The target is a nuclear transport factor 2 family protein from Actinomycetes.

Target sequence: MTEPAVPEPAADPAAVVRAYWEGMQARDWAAVHRLLAPDVVVEWTASNEQFVGPDAVVGVNRAYPEGWSVRVRGIVADGERVVSDVEVPMDGVGVFRVAAFATVRAGLIAMSQEYWIGVGDDEPPAWRAPFSRPADVAPLGPQTSG

Starting minibinder sequence: MSEKEKQRRLFKRLYYQMMELGRTGKLSSLSEEYEEVRDVYNKANKALKNGDPKAQEYLEKLAKLLDEAEASN

Here is the predicted structure of the unmutated complex.
């Protein structure tokens, strides 16, 4: 039985969040679980849902139908606060994006508030057309307007 | 419209049906029923990606399972 003689430095909060998303992409649920505080709260704002504890967070993501991929577009950190911009294509369905606002303490995600959207789910109204152009979001699978 | 395009549209509609049933509690993610739905969904997705001729069979099975879940709850 060994105890550390000196506390280890806190992990880089941005690296913790990057590892979280990499674990999601890999379906490495043990790795994801280890990055979450025992009392973590993940909130999905659009549905007004909370997932409390690592088992709930891993459980909901593990249960989701397959076909999704995770591509981190960017991560910005200021102390314990980390914001990630993530794209999540879903084969044959569409492209989702999430803006995730996390708090990382002692190398663990303590809280994450996630704003999920489906890219292009709403057709833009015609009156905006003279002022706009399509954003360059490449679909990852066949996508048909129907 | 090509057969492949029709299959893709059906798959997308079934995805949203499945999500709605989950949202309303008619298809619990902890149930054996959901496990079967998810398995067939994953097989349909893989078959569509690979051009597997069983794609239509999986799509029809998925549709039937989702209709049954919707009707029974």
């Amino acid at each position: 039985m060994t105890e550390p003689a000196v506390p280890e430095p806190a992990a880089d909060p941005a690296a913790v969040v990057r590892a979280y998303w990499e674990g999601m992409q890999a379906r490495d649920w043990a790795a994801v679980h280890r990055l979450l505080a025992p009392d973590v709260v993940v909130e999905w704002t659009a549905s007004n849902e909370q997932f409390v504890g690592p088992d709930a967070v891993v459980g909901v993501n593990r249960a989701y139908p397959e076909g999704w991929s995770v591509r981190v577009r960017g991560i910005v950190a200021d102390g314990e606060r980390v914001v990630s911009d993530v794209e999540v294509p879903m084969d044959g369905v569409g492209v989702f994006r999430v803006a995730a606002f996390a708090t990382v303490r002692a190398g663990l995600i303590a809280m994450s508030q996630e704003y999920w959207i489906g890219v292009g789910d709403d057709e833009p109204p015609a009156w905006r057309a003279p002022f706009s152009r399509p954003a360059d979001v490449a679909p990852l699978g066949p996508q048909t307007s129907g | 419209m090509s057969e492949k395009e029709k299959q893709r549209r059906l798959f997308k509609r079934l995805y949203y049906q499945m999500m709605e049933l989950g949202r309303t509690g008619k298809l619990s993610s902890l149930s054996e029923e959901y496990e079967e739905v998810r398995d067939v969904y994953n097989k349909a997705n893989k078959a569509l990606k690979n051009g597997d001729p069983k794609a239509q069979e999986y799509l029809e099975k998925l549709a039937k399972l989702l209709d049954e879940a919707e009707a029974s709850n």

All structures and binding effects described here are computed, and none has been measured.

Round 1 tries N45H, and the predicted consequence is strengthened binding. On the binder's second helix, Asn45 only grazes the target's Glu66, Gly67 and Asp91. Histidine rests against Gly67 and Asp91 and hydrogen-bonds to the latter. That appears to outweigh losses nearby: binder Arg38 gives up its salt bridge to Glu66, and binder Lys49 its packing and salt bridge with Asp91. The variant becomes the incumbent, the design on which further substitutions are made.

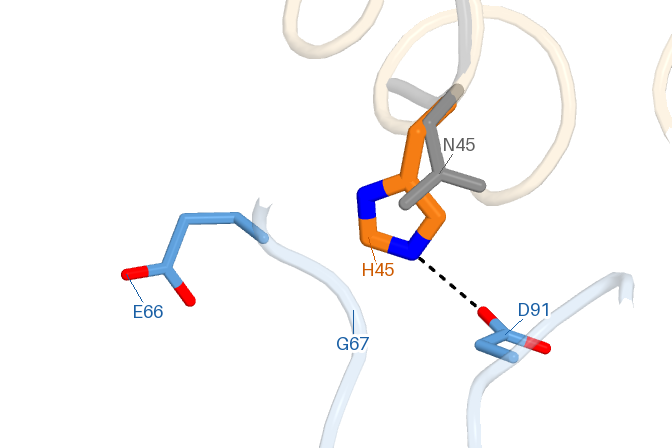
N45H beside target Glu66, Gly67 and Asp91, with the old side chain in gray, the new one in orange and target residues in blue. In every panel, a dashed line is a polar contact in that particular model; only those that persist from model to model count as bonds in the text.

Under the Y15I+M18T+N42R variant of round 2, interaction with the target is expected to be strongly disfavoured. On the binder's first helix, Tyr15 hydrogen-bonds to target Tyr64 and lies against Met90 and Val93, while Met18 covers target Pro65. On the second, Asn42 bonds to the backbone of target Glu66. The variant cannot be placed reliably on the target. Shorter side chains at 15 and 18 may hollow out a hydrophobic patch, but no single substitution can be blamed. The incumbent stays.

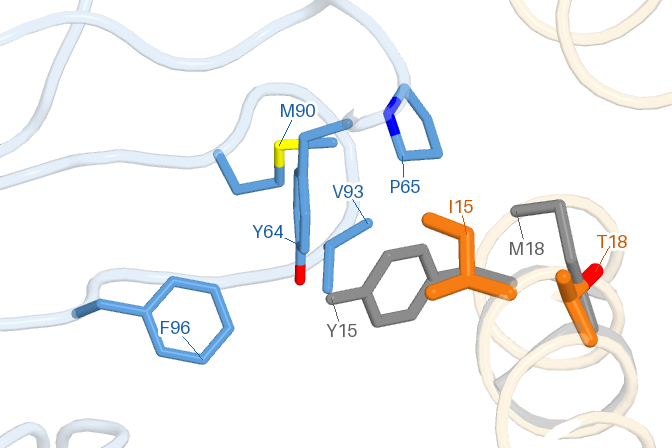
Y15I and M18T, laid onto the earlier design's pose, with target Tyr64, Pro65, Met90, Val93 and Phe96.

Following K12V+Y34I in round 3, the binder is predicted to hold the target far less tightly. Its Lys12, on the first helix, hydrogen-bonds to the backbone of target Val93, and its Tyr34, on the second, to that of target Ala63. Valine and isoleucine side chains cannot form such bonds, a plausible cause, although the variant has no dependable pose to inspect. Both substitutions are dropped.

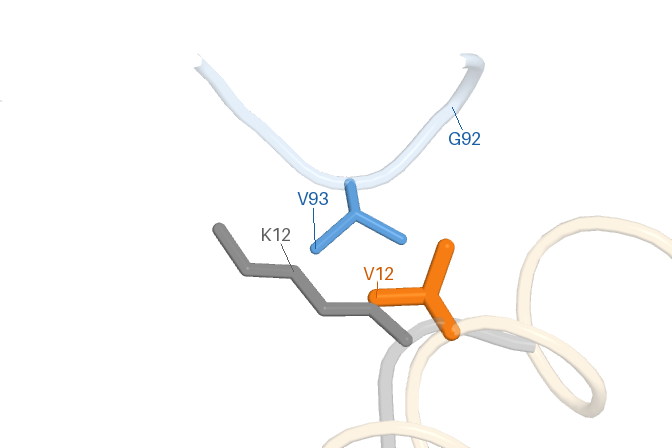
K12V beside target Gly92 and Val93.

As a result of S29A+H45S in round 4, computed affinity increases. In a binder loop, Ser29 has no lasting target contact, whereas alanine brushes target Ala63. Binder Ser45 gives up histidine's packing and hydrogen bond, but the salt bridges from binder Arg38 to target Glu66 and binder Lys49 to target Asp91 return. The smaller residue may leave room for those pairs, though its effect cannot be separated from the alanine's. This is the new incumbent.

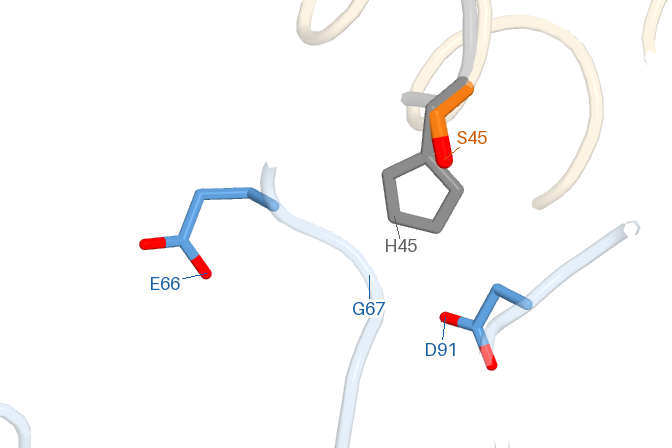
H45S beside target Glu66, Gly67 and Asp91.

Round 5 tries V40A+E60D+L62A, and the modelled consequence is weakened binding. Binder position 40 is on the second helix, 60 and 62 are on the third, and none steadily touches the target before or after. Binder Tyr15 even gains packing against target Tyr64, so the contacts do not explain the decline. Trimming valine and leucine may loosen the binder's own fold. The incumbent is retained.

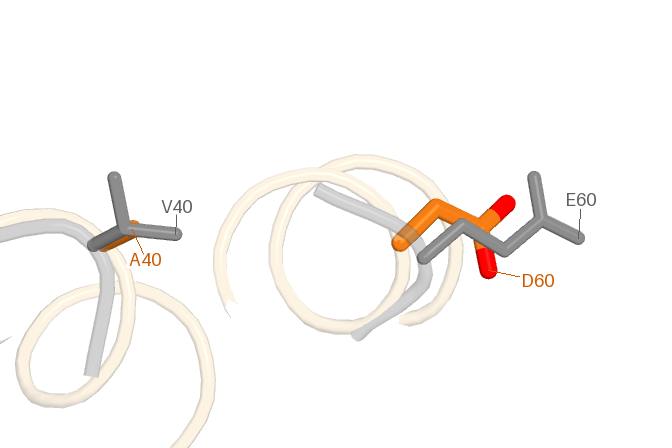
V40A and E60D, with no target residue close enough to be drawn.

Under the F11R+K49H variant of round 6, the interaction is predicted to be heavily disfavoured. The binder's Phe11, on the first helix, lies against target Gly92, and its Lys49, on the second, pairs with target Asp91. Glycine exposes backbone on which a flat ring can rest. Arginine may suit that surface poorly, and mostly neutral histidine is a weak stand-in for lysine's charge, but no trustworthy pose emerges to check either idea. Neither substitution is kept.

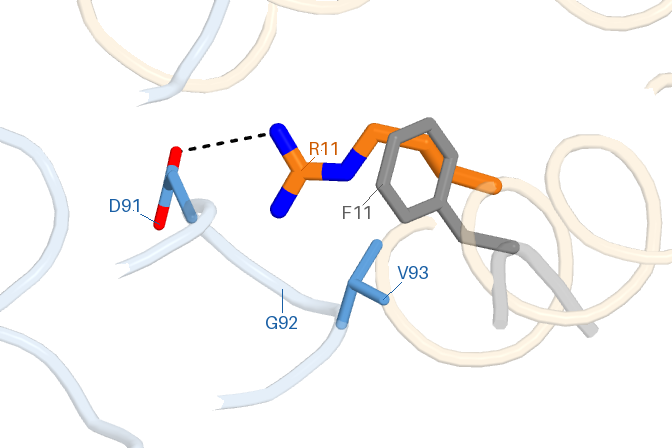
F11R beside target Asp91, Gly92 and Val93.

Following M19P+R38W+Y41V in round 7, the design is expected to bind much less tightly. In the incumbent, Met19 contacts target Tyr64 and Pro65, Arg38 hydrogen-bonds to the target backbone at Arg62, Ala63 and Tyr64, and Tyr41 sits against target Pro65 and Met90. The variant finds no convincing placement. Besides putting those contacts at risk, it introduces a proline that may distort the first helix. The incumbent stands.

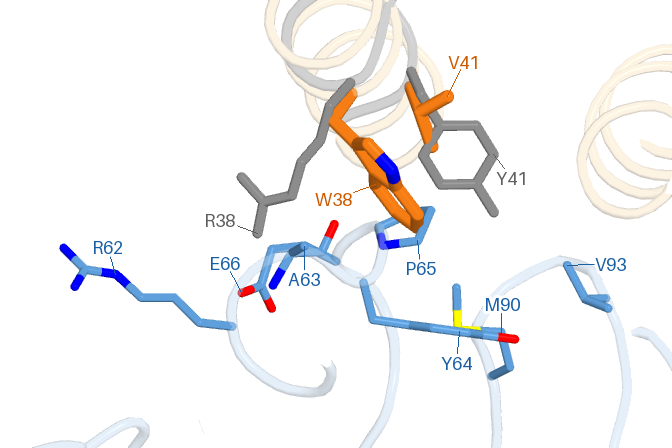
R38W and Y41V, laid onto the earlier design's pose, with target Arg62 through Glu66, Met90 and Val93.

As a result of R38V+Y41M in round 8, predicted affinity falls sharply. The same two positions on the binder's second helix change, now without the proline, and the binding mode is again uncertain. Valine cannot reproduce arginine's backbone bonds or its salt bridge to target Glu66, and methionine lacks a ring to set against target Pro65. Either loss could be responsible, and the pair is discarded.

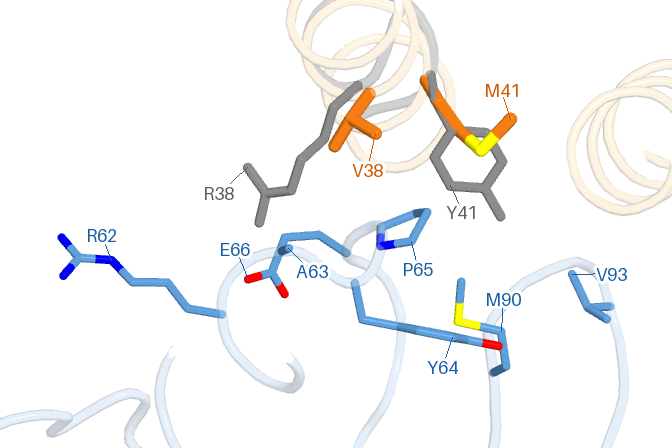
R38V and Y41M beside target Arg62 through Glu66, Met90 and Val93.

Round 9 tries Y16D, and the computed consequence is roughly preserved binding. Tyr16, on the binder's first helix, leans on target Val93, while aspartate makes no stable contact. Binder Lys12 also loses its bond to the Val93 backbone, and binder Tyr34 its packing against target Ala63. These contacts seem dispensable here, which cautions against blaming round 3 on the Lys12 bond alone. With no clear gain, the incumbent keeps Tyr16.

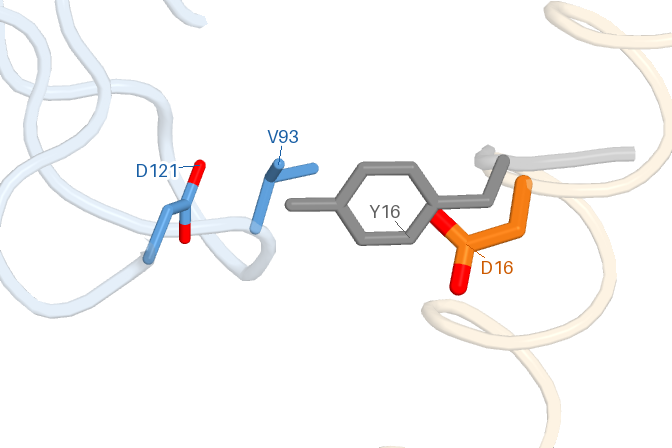
Y16D beside target Val93 and Asp121.

Under the Y34F+S45R variant of round 10, the modelled interaction is strongly disfavoured. Binder Arg45 gains packing, a bond to the backbone of target Glu66 and a salt bridge with Asp91, and binder Tyr41 also bonds to the Glu66 backbone. However, binder Phe34 lacks the hydroxyl that bonds to target Ala63, and binder Arg38 lets go of target Arg62 and Ala63. The new contacts apparently fail to repay the lost grip on that helical backbone. The incumbent is unchanged.

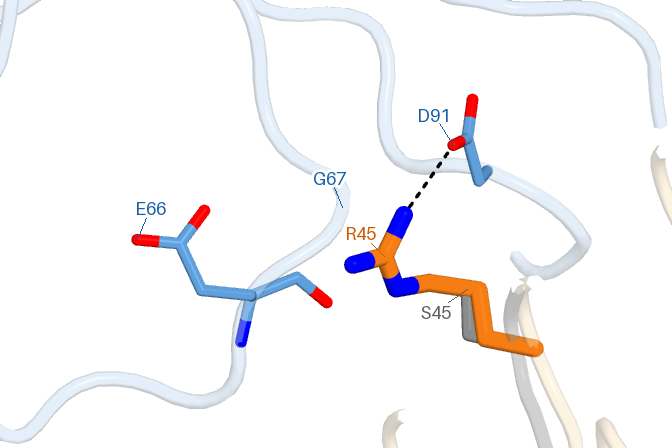
S45R beside target Glu66, Gly67 and Asp91.

Following R8S+N42I in round 11, the binder is predicted to attach far less tightly. Its position 8, on the first helix, only skims target Gly92 with either residue. At binder position 42, isoleucine still touches target Glu66 but cannot make asparagine's hydrogen bond to the backbone. That missing bond is the likelier cause, although N42I is not tested alone. Neither substitution goes forward.

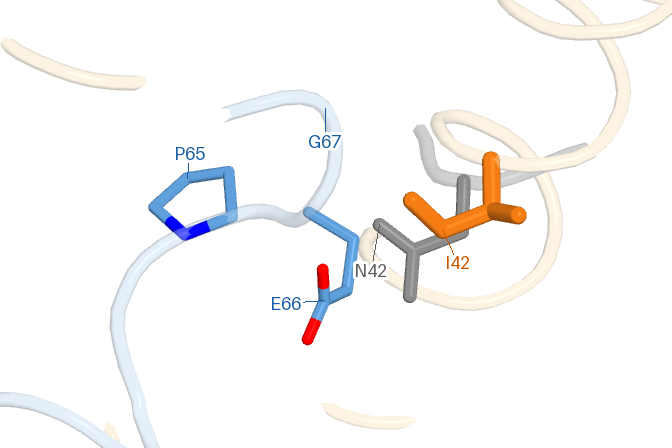
N42I beside target Pro65, Glu66 and Gly67.

As a result of F11L in round 12, expected affinity decreases. The binder's ring no longer covers target Gly92, and leucine only just reaches Asp91. Binder Arg8 settles against Gly92, but binder Met19 and Tyr34 lose their packing with target Tyr64 and Ala63, respectively. Since leucine is also hydrophobic, this single substitution suggests that the ring's size and flatness matter. Phe11 stays.

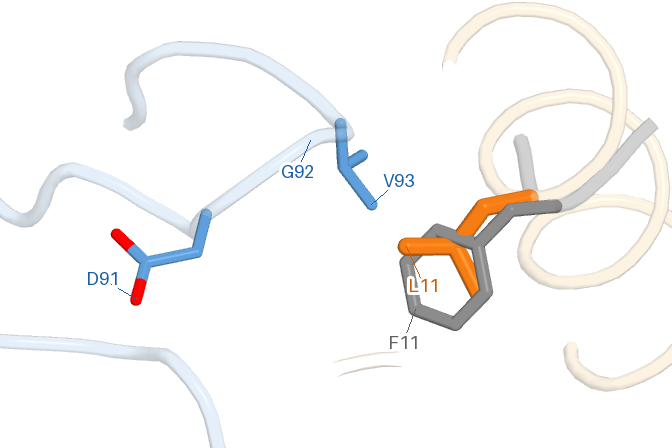
F11L beside target Asp91, Gly92 and Val93.

Round 13 tries E20D+S45W, and the predicted consequence is weakened binding. Position 20, on the binder's first helix, has no steady target partner either way. Binder Trp45 presses against target Glu66, Gly67 and Asp91 and hydrogen-bonds to Asp91, while the salt bridges of binder Arg38 and Lys49 disappear. Histidine makes a similar trade profitably in round 1, so the bridges alone are an incomplete explanation. Tryptophan's bulk or aspartate's poorer fit in a helix may contribute. The incumbent remains.

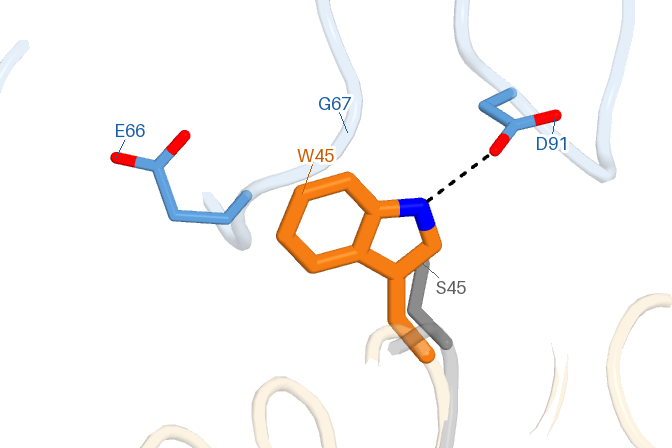
S45W beside target Glu66, Gly67 and Asp91.

Under the Y41R variant of round 14, interaction with the target is computed to be greatly disfavoured. Binder Tyr41 spans the nonpolar side chains of target Pro65 and Met90, and with arginine there no reliable complex is obtained. A flexible, charged residue probably suits this patch badly. The substitution is rejected, and it suggests that losing Tyr41 may also contribute in rounds 7 and 8.

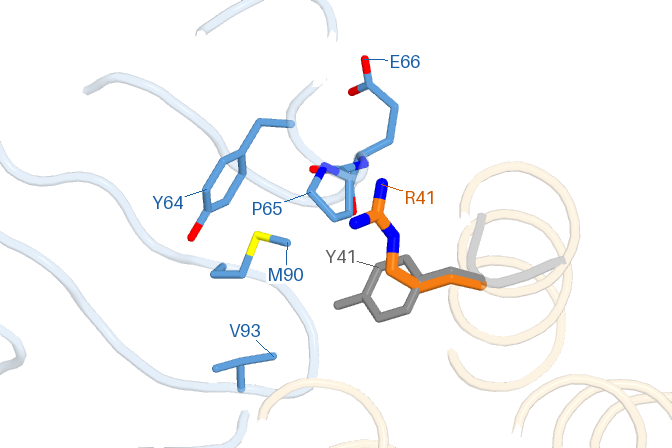
Y41R, laid onto the earlier design's pose, with target Tyr64, Pro65, Glu66, Met90 and Val93.

Following R8K+L10Q+R38K in round 15, the design is expected to bind more tightly. Binder Lys38 keeps the backbone bonds to target Arg62 and Ala63 and adds packing against Pro65, while giving up the Tyr64 bond and the Glu66 salt bridge. On the first helix, position 8 loses its faint touch on target Gly92, and position 10 has no steady contact before or after. Lysine may fit this site better, but the credit belongs to the set, which forms the new incumbent.

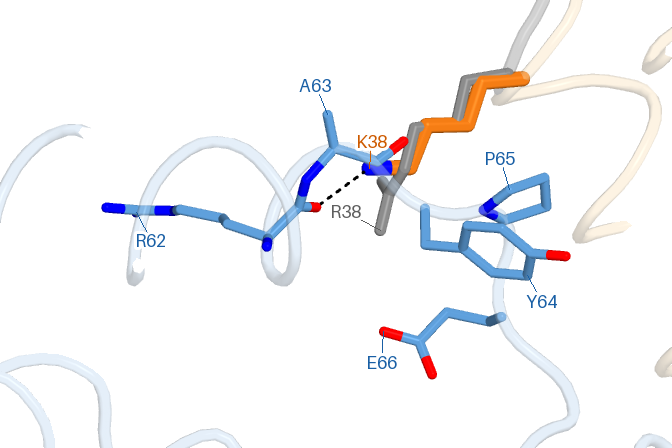
R38K beside target Arg62, Ala63, Tyr64, Pro65 and Glu66.

As a result of S28I+S45N in round 16, modelled affinity rises. Binder loop position 28 makes no persistent target contact as serine or isoleucine. Position 45 returns to its original asparagine, which grazes target Glu66, Gly67 and Asp91 much as serine does. The contacts leave this gain unexplained. Both substitutions join the incumbent.

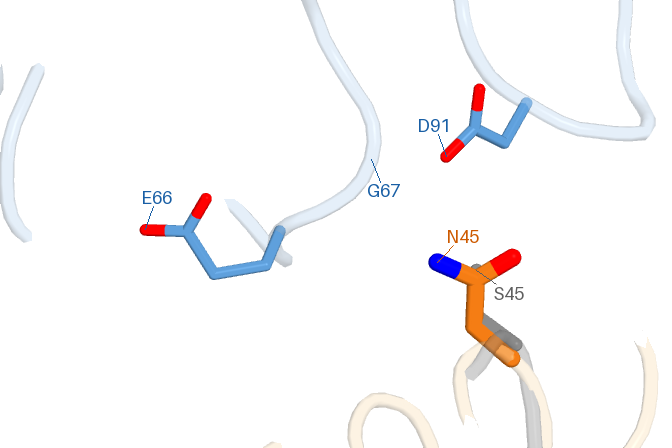
S45N beside target Glu66, Gly67 and Asp91.

Round 17 tries F11L+L14A+K54A, and the predicted consequence is greatly weakened binding. Leucine at binder position 11 again fails to cover target Gly92. Binder Tyr15 loses its hydrogen bond to target Tyr64, though it gains packing with Pro65, as binder Tyr34 does with target Ala63. Positions 14 and 54, on the first and third helices, have no steady target contact in either form, so the steeper drop than in round 12 may reflect lost support within the binder. The incumbent is kept.

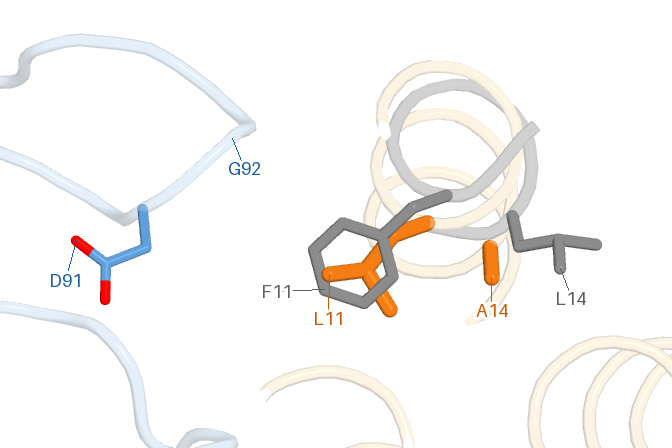
F11L and L14A beside target Asp91 and Gly92.

The best design overall is the one from round 16. It differs from the start by R8K+L10Q+S28I+S29A+R38K, is predicted to bind far better, and has a confidently modelled interface.

Final sequence: MSEKEKQKRQFKRLYYQMMELGRTGKLIALSEEYEEVKDVYNKANKALKNGDPKAQEYLEKLAKLLDEAEASN

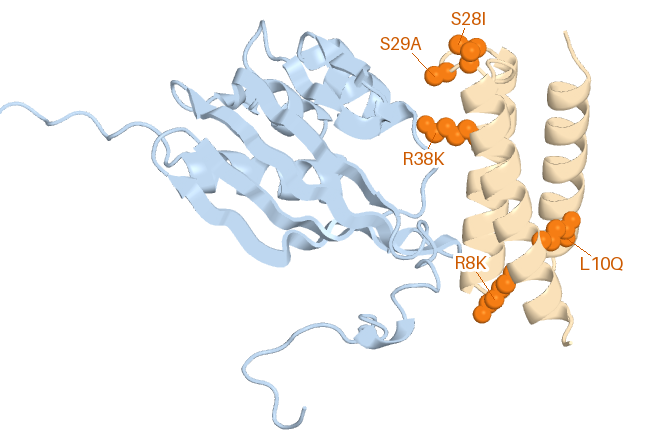
The whole final complex, with the target in pale blue, the binder in pale orange and side chains that differ from the start as orange spheres.

For this target, the predictions favour a binder whose two contacting helices cover the loops around Pro65 and Met90 to Val93 with aromatic and other nonpolar side chains. The clearest evidence is for binder Phe11 over target Gly92 and binder Tyr41 over target Pro65 and Met90. Binder Tyr15, Met18 and Met19 complete that patch, though they are tested only in combinations. Around it, the predictions favour side chains that hydrogen-bond to the target's backbone: tyrosine at 34 for Ala63, lysine or arginine at 38 for Arg62 and Ala63, and asparagine at 42 for Glu66. The best design also keeps Lys12 against target Val93 and Lys49 paired with target Asp91.

Binder position 16 tolerates aspartate, and asparagine, serine and histidine at 45 all appear in improved designs, whereas arginine and tryptophan there appear only in losing pairs. The predictions argue against replacing the rings at 11 and 41, giving up the backbone bonds at 34, 38 and 42 even for extra contacts elsewhere, and, more tentatively, trimming hydrophobic residues that may support the binder's fold.